Tuning a minibinder against the dioxygenase PhnC

Our target is PhnC, an extradiol dioxygenase from Pseudomonadota. The site we are looking at is built mostly from loops, where aromatic rings, prolines and methionines lie beside accessible backbone. Every structure and binding effect here is a model's prediction, and experiments might show something different.

Here is the target: MAKIVGGFMMPHDPLIPATPTAPPAAQREICMHAYAIIVERLRALQVDTVVVIADDHYTLNGPYCIPMAMIGIGDIEGPYEPWLGIPRAQIENNRPLAHHIMQYGLEYGIDWAVSKSLVLDHSATVPIHYAVRPVKGMRAIPVYLNTGIEPFITSWRAHEIGRVIGDAVANWQGDERVAIYGTGGLSHWPGMAEMGAINEGWDRKIMKLVAQGDVESLIALSDEEILRDGGNGGIEIKNWICAMGALGACRGEVIAYEPVAEWVCGCGYMEMKVA

And here is our starting binder, 71 residues long: MKKELKKLLKKLEEYVSKIPDGEYAEALAAYALQSIIFMFGNKEEVKDFLIENANEETKEFIKKFYEENGL

Co-folded model of the target and the binder:
Amino acid sequence: MAKIVGGFMMPHDPLIPATPTAPPAAQREICMHAYAIIVERLRALQVDTVVVIADDHYTLNGPYCIPMAMIGIGDIEGPYEPWLGIPRAQIENNRPLAHHIMQYGLEYGIDWAVSKSLVLDHSATVPIHYAVRPVKGMRAIPVYLNTGIEPFITSWRAHEIGRVIGDAVANWQGDERVAIYGTGGLSHWPGMAEMGAINEGWDRKIMKLVAQGDVESLIALSDEEILRDGGNGGIEIKNWICAMGALGACRGEVIAYEPVAEWVCGCGYMEMKVA
Amino acid sequence: MKKELKKLLKKLEEYVSKIPDGEYAEALAAYALQSIIFMFGNKEEVKDFLIENANEETKEFIKKFYEENGL
């Protein structure tokens, strides 16, 4: 039986690979070291597959269809963005497990949008570039939530999707060792007049709740509160909530936090452990 | 052509004006423009509004971005 052996939270901001040397050395080195710590944890946990929880930025569906949840079960490649600074390439999917997660979800109340051939945007390819590809033979399964534009997925539903992913993995007859990535956040205001703002106090509050495994408090945050305190980019904490759902009862620790002005984002990195 | 879109365009113009300083400003402008398109939709009305109301260097940036990203 396959098993979820750990989880990690990390930013997926596109300026990280596009302008990696823009921040002060001390700050950017902390962030890059945090990705390296995650890579070493993947090796120590003998992870062979990562489920990456991401959100679309007009790369997958455009404005005409905004699915609340989508899973990539076929060939994947990326990044979509030519300006990102990551060479576009094929990415190895765990297609049998991805198909199983999709089918299990259909049986247990997740009406997936299903992609059989997908070009990933920065939301998945930034984490893959820094925290998946350094481990030889690692495979990635992309899961996309609508945490980018109204109408957003609800935090309750994001957590429920996570639980079903976790149950699906536990019911897979393979022997995969799986890690879950909650990507994006923390506070940032991309494309808004406030772009460049970071709310460090809010970022640390969110990471504290996540570290405590306090799903109830996280779900109780309204979209209005998140938009006010963490920006339109802050809604991506629902990707973290989804990852917590897949882990079940969990506790976490902060690997690093840096409010990186040049990347216009509160960059938080966490390890989550199954309780 | 709304008040909100004009505010965002002004922010984009600030980033575009710094592109002669290097690749960081270009990446920042690209990110900002992608985010605006995401919020308001990829439709001719939004594209036309941005192009009609932008200064000359920003207008050129917007046209290039749409073309390069297949929008």

The binder's second helix makes most of the contacts, with Y31 nestled among target P14, L15, W83, P190, M195 and V264. Its first helix leans on the target loop running from G191 to M195, and its fourth reaches target Y80 and P82. We compare each mutant with the best design so far, which we call the parent.

1. We begin with Y24Q and F65I, and predicted affinity falls. In the second helix, glutamine still rests against target T19 and A22, but loses the tyrosine's packing and backbone hydrogen bond with target E262. F65, in the fourth helix, only grazes target W83 to begin with, so losing the tyrosine is the likelier cause. We keep the parent.

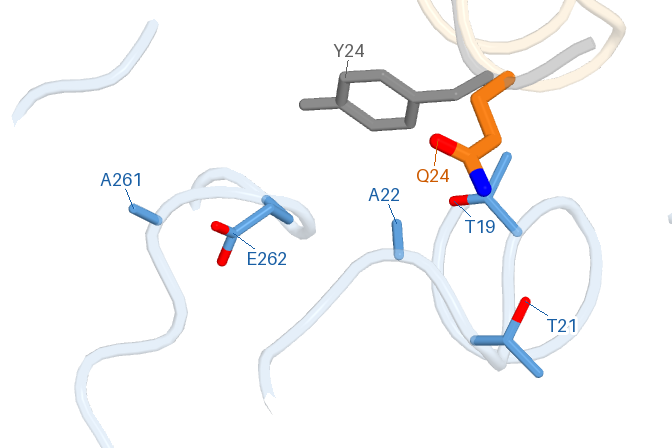
Y24Q is shown near target T19, A22 and E262, with the old side chain gray, the new one orange and target residues blue. Only one of the repeated predictions is pictured each time, with dashes for its possible hydrogen bonds; the text goes by what most predictions agree on, which may be fewer bonds.

2. With Q34S and N42D, predicted binding is essentially unchanged, and the parent stays. The short serine gives up the second helix's hydrogen bonds to target H57 and E81. In the following loop, the backbone of binder residue 42 switches its hydrogen bond from target Y58 to Y64. Either the lost bonds matter little or the mutations offset each other.

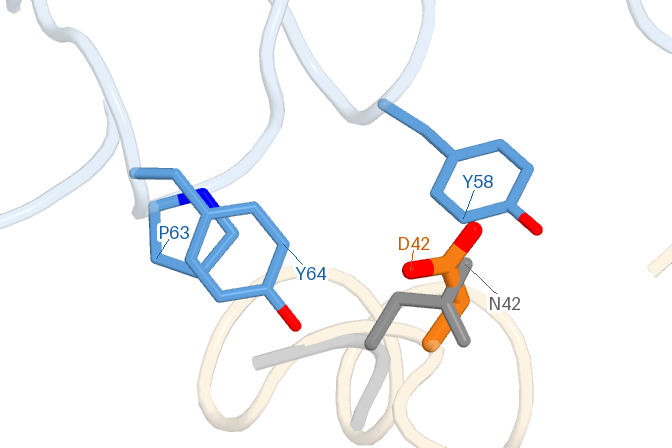
N42D is shown beside target Y58, P63 and Y64.

3. The mutant carrying Y15L and E23L ranks worse, so we set it aside. In the first helix, leucine loses the tyrosine's hold on target M195, while binder residue 23 only brushes target T19 either way. Hydrogen bonds to target H57 and Y80 also vanish elsewhere, so the cost may be spread across the interface.

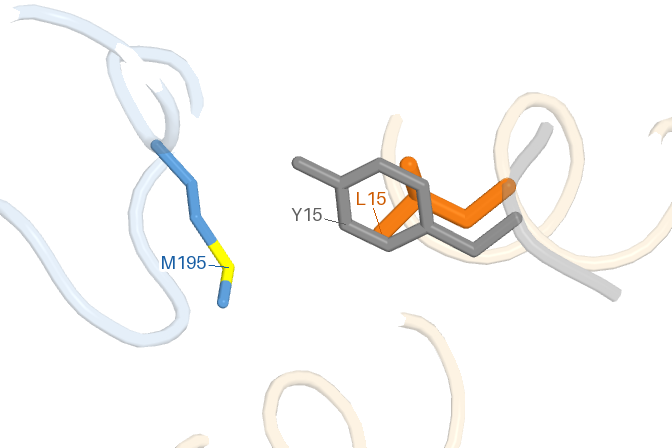
Y15L is shown with target M195.

4. Now take M39N alone: predicted affinity rises, and this becomes the parent. Methionine, in the second helix, lies against target G191 and M192, whereas asparagine hydrogen bonds to the backbone of target P190 and G191. A small amide appears to suit that backbone, even though binder Y15 loses its contact with target M195 and binder Q34 its bond to target H57.

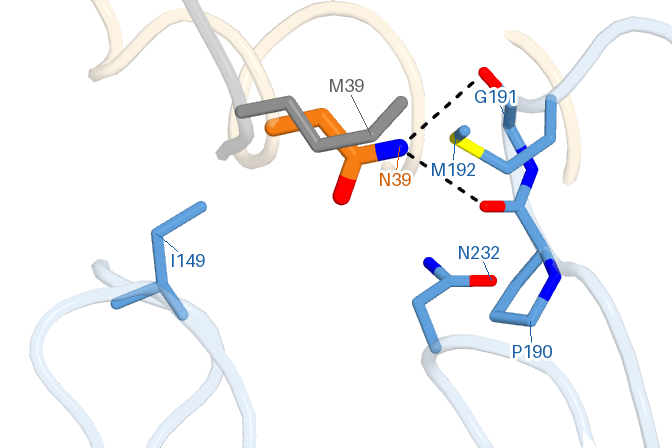
M39N is shown among target P190, G191, M192 and N232.

5. F38A leaves predicted binding about the same, and the parent stands. Removing this ring from the second helix sacrifices packing against target Y58 and T59 but preserves contact with H57. Elsewhere, binder Y31 gains a hydrogen bond to target D13, and binder Q34 loses one to target W83. The ring seems dispensable.

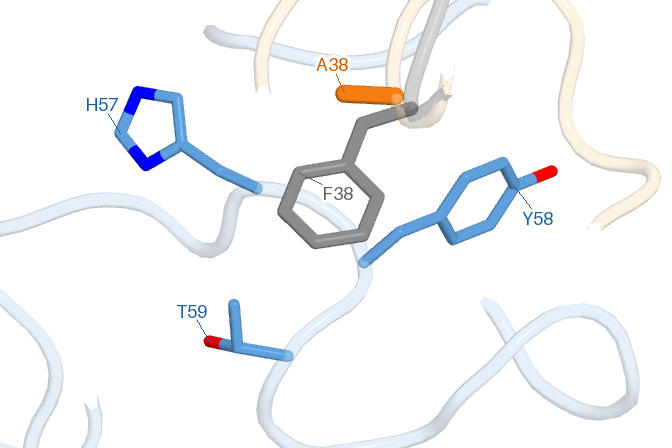
F38A is shown against target H57, Y58 and T59.

6. Together, A32V and G41V are predicted to impair binding severely, and neither is kept. Both positions retain their target neighbors, but binder I36 and N39 lose interactions with target G191. Branched valine may sit poorly in the helix at 32, or restrict the loop at 41; we cannot separate the two.

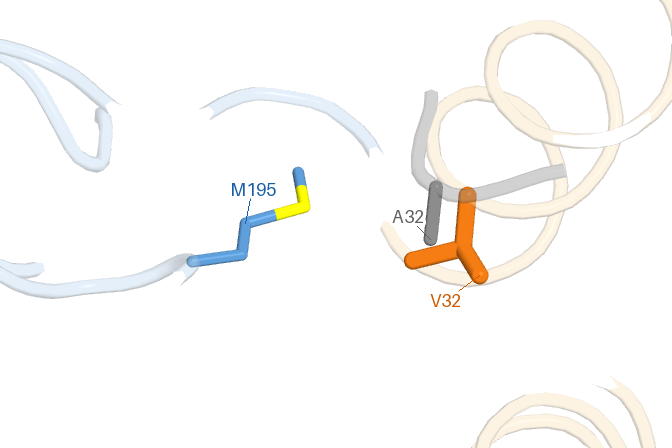
A32V is shown next to target M195.

7. For K11M with Y31W, the predicted effect is roughly neutral, so the parent remains. Methionine trades the lysine's hydrogen bonds to the backbone of target A193 and M195 for added packing against M192. Tryptophan occupies much the same pocket as tyrosine, reaching target H122 and leaving V264, which suggests that either aromatic fits.

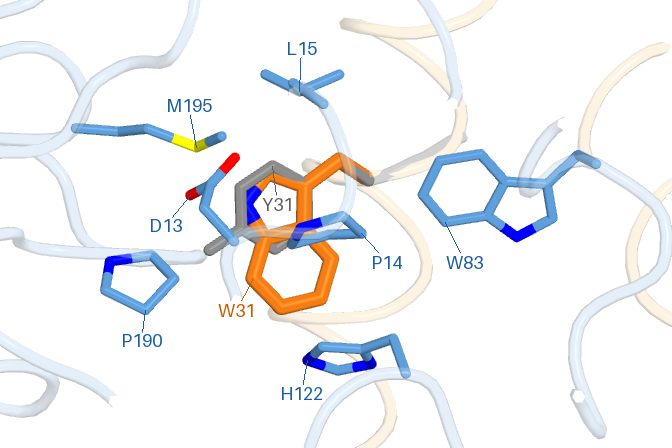
Y31W is shown among target P14, L15, W83, H122, P190 and M195.

8. Combine G41P with E68S, and predicted binding is reduced; we drop both. Before and after, binder residue 41 just skims target Y58 and P63, and residue 68, in the fourth helix, skims target P82. The contacts don't explain this, although proline might deny the loop a shape that glycine allows.

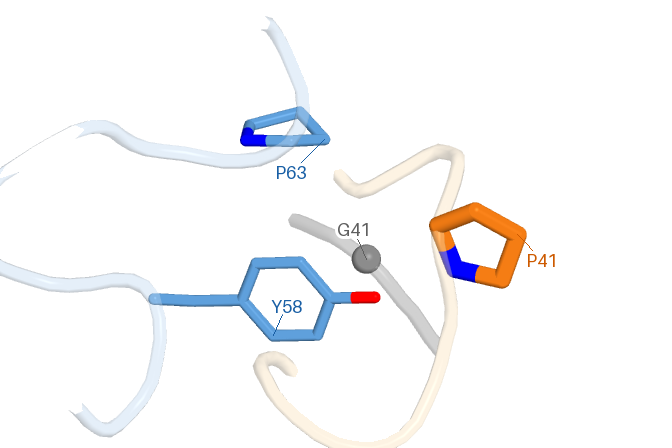
G41P is shown near target Y58 and P63.

9. G70Q ranks about level with the parent and is not carried forward. Near the binder's C terminus, glycine has no lasting contact, and glutamine only brushes target Y80, probably too lightly to matter.

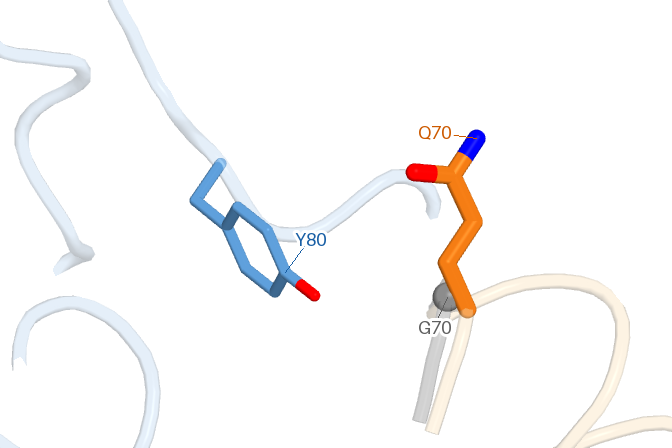
G70Q is shown beside target Y80.

10. With F38Q, predicted affinity holds roughly steady, and we stay with the parent. Glutamine keeps contact with target H57, lets go of Y58 and T59, and bonds to the backbone of G148. Binder Y31 and N39 also gain hydrogen bonds, to target D13 and N232 respectively. Notice that extra hydrogen bonds need not bring a predicted gain.

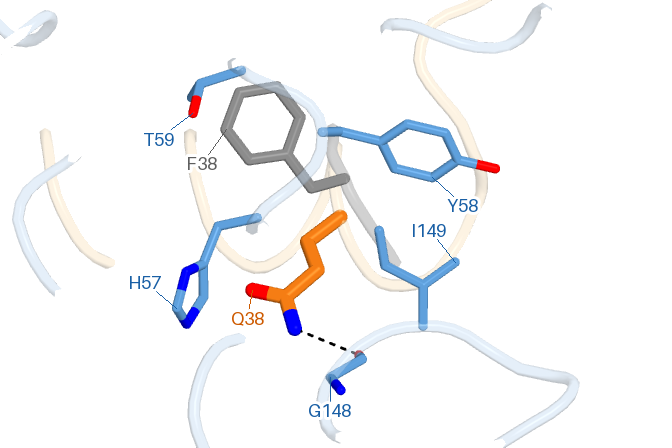
F38Q is shown with target H57, Y58, T59 and G148.

11. Next come K6L and L8A, and predicted binding is improved, giving us a new parent. Both lie in the first helix, where residue 6 makes no stable target contact. Alanine at 8 largely gives up leucine's packing against target M192 and A193, while binder Y15 regains target M195 and bonds to its backbone. Less bulk may let the helix settle, but neither mutation is tested alone.

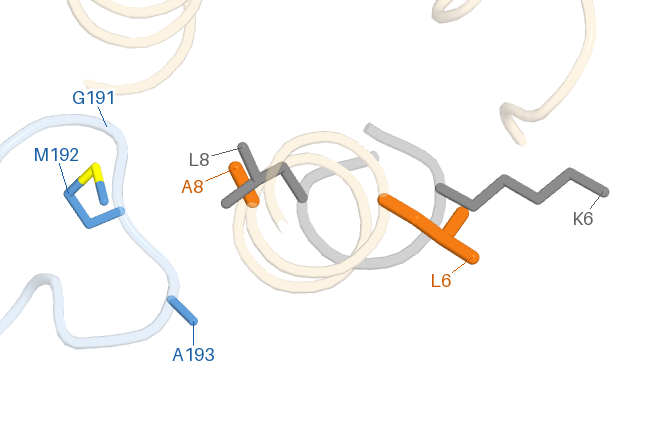
L8A and K6L are shown with target G191, M192 and A193.

12. Pairing F38A with E57A has a positive predicted effect, and we carry both forward. Alanine at 38 retains only target H57 from the ring's broad patch, while residue 57, in the binder's fourth helix, stays off the interface. Binder Q34, N42 and F65 gain packing against target H57, P63 and W83 respectively. Since F38A alone is neutral in the earlier parent, the gain could reflect E57A, the altered first helix, or their combination with F38A.

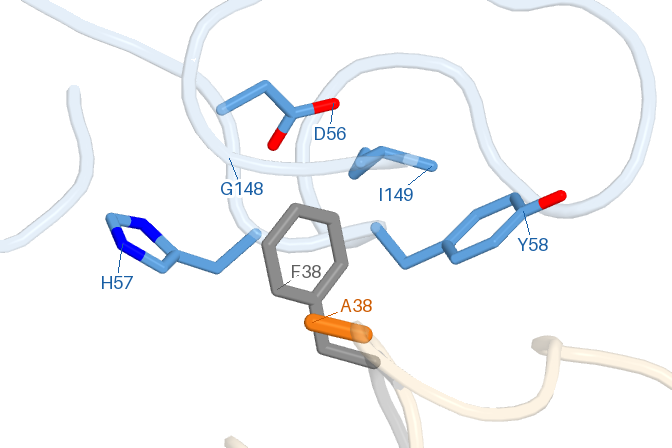
F38A is shown among target D56, H57, Y58, G148 and I149.

13. E23K and S35A, both in the second helix, make no real difference to predicted binding and are not kept. Residue 23 still grazes target T19, and alanine meets target P190 as serine does, suggesting that the hydroxyl is unnecessary. Binder Y31 loses its bond to target D13 without evident cost.

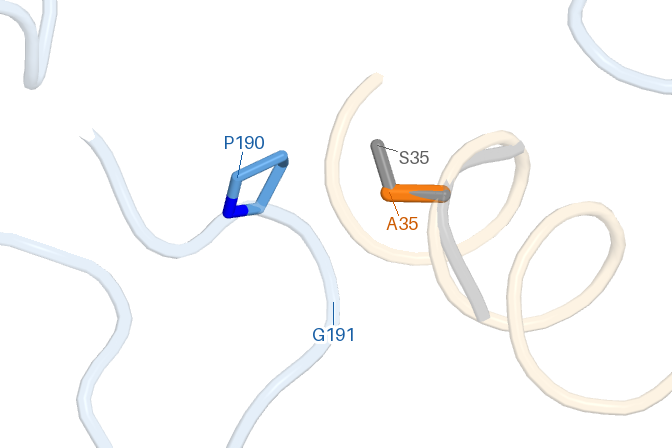
S35A is shown beside target P190 and G191.

14. When we combine A32Y and N39L, predicted affinity falls, so the parent stays. Tyrosine adds contacts with target G191 and M192, but leucine cannot replace asparagine's hydrogen bonds to target P190, G191 and N232. Binder K11 and Y15 also stop packing against target M195. Either loss could outweigh what the new ring offers.

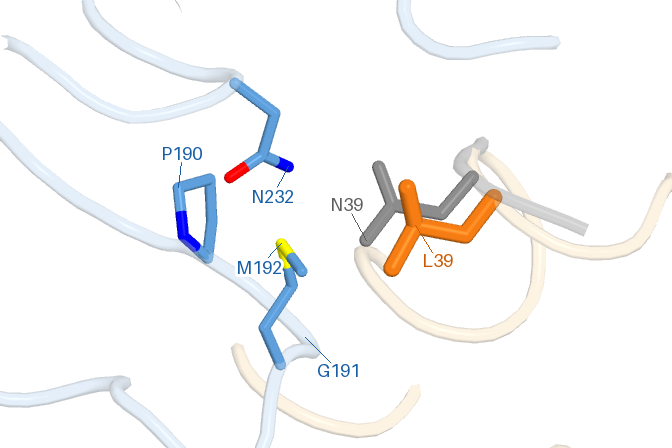
N39L is shown with target P190, G191, M192 and N232.

15. The N39T and N42D mutant ranks worse and is set aside. Threonine makes none of the hydrogen bonds of binder N39, and aspartate loses the bond to target Y58 and the packing against Y58 and P63. Because N42D is tolerated in an earlier pair, we might suspect threonine's shorter reach, though that parent is different.

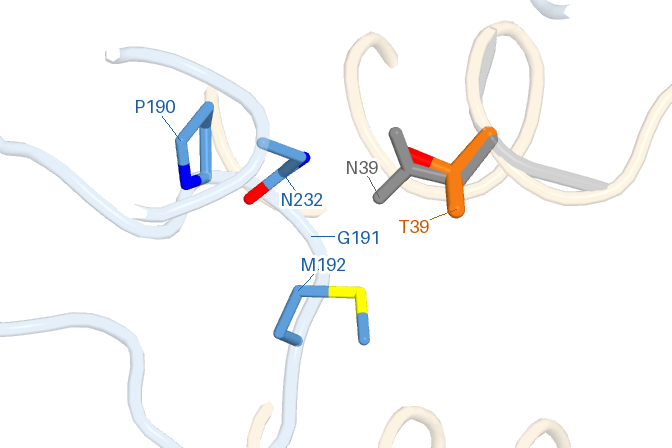
N39T is shown near target P190, G191, M192 and N232.

16. For A32P with N39H, the predicted effect is strongly negative, and we keep neither. Histidine touches target M192 but loses asparagine's hydrogen bonds. Proline still meets target M195, yet may distort the second helix, which would fit binder Y24 losing its hold on target E262.

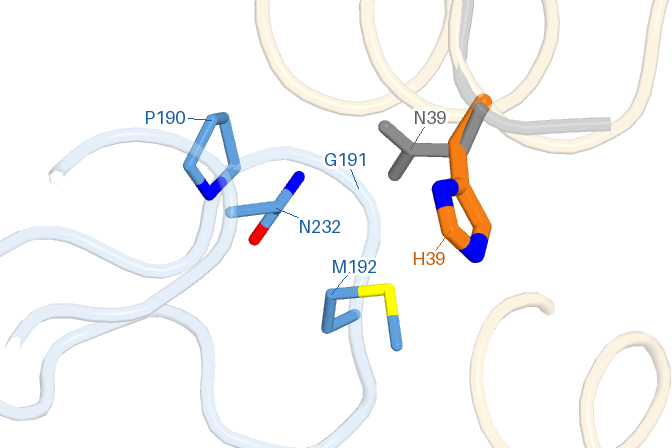
N39H is shown beside target P190, G191, M192 and N232.

17. N39M, a return to the starting residue, is predicted to impair binding, so asparagine stays. Methionine rests against target M192 and N232 without the hydrogen bonds to P190, G191 or N232. This single mutation supports the idea that a well-placed amide serves this spot better than hydrophobic bulk.

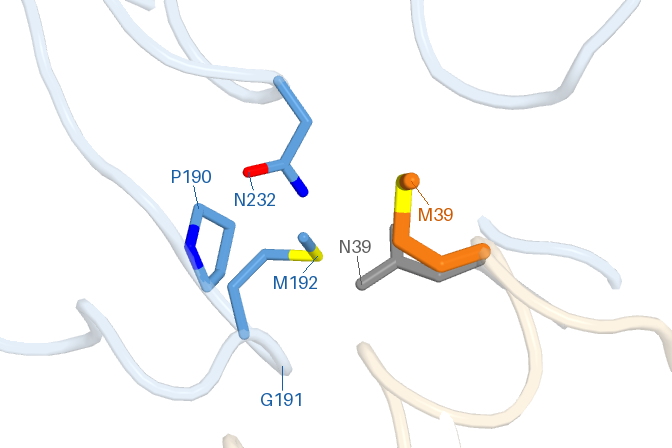
N39M is shown among target P190, G191, M192 and N232.

Our best design is therefore mutant 12, carrying K6L, L8A, F38A, M39N and E57A. It ranks far better than the start, and its interface is predicted with confidence.

Here is its sequence: MKKELLKALKKLEEYVSKIPDGEYAEALAAYALQSIIANFGNKEEVKDFLIENANEATKEFIKKFYEENGL

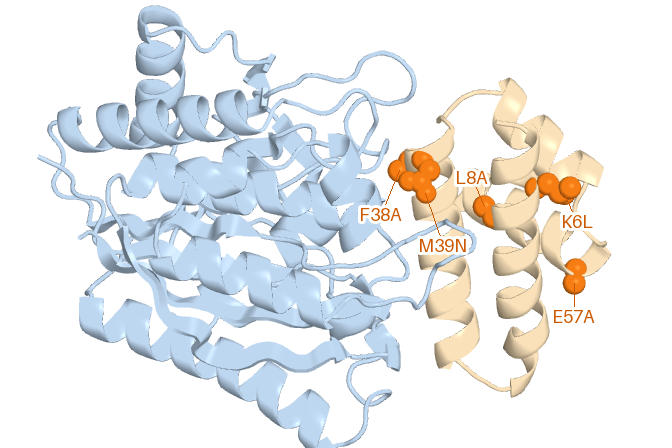
The whole final complex is shown with the target pale blue, the binder pale orange and side chains that differ from the start as orange spheres.

So what does PhnC want from a binder? Most clearly, the predictions favor asparagine at binder position 39, bonding to target N232 and the backbone of P190 and G191. They favor keeping tyrosines at binder positions 15 and 24, against target M195 and E262, although that evidence comes from paired mutations. An aromatic at binder position 31 fills the pocket around target W83, with binder Q34, N42, F65 and N69 extending the interface. Alanine suffices at binder positions 8 and 38, though neither earns sole credit for a gain.

The predictions argue against replacing binder N39 and, less directly, A32 or G41. Every pair that alters either of those last two ranks worse, so the cautious choice is to keep the helix-friendly alanine and the flexible glycine, and to avoid valine and proline at both.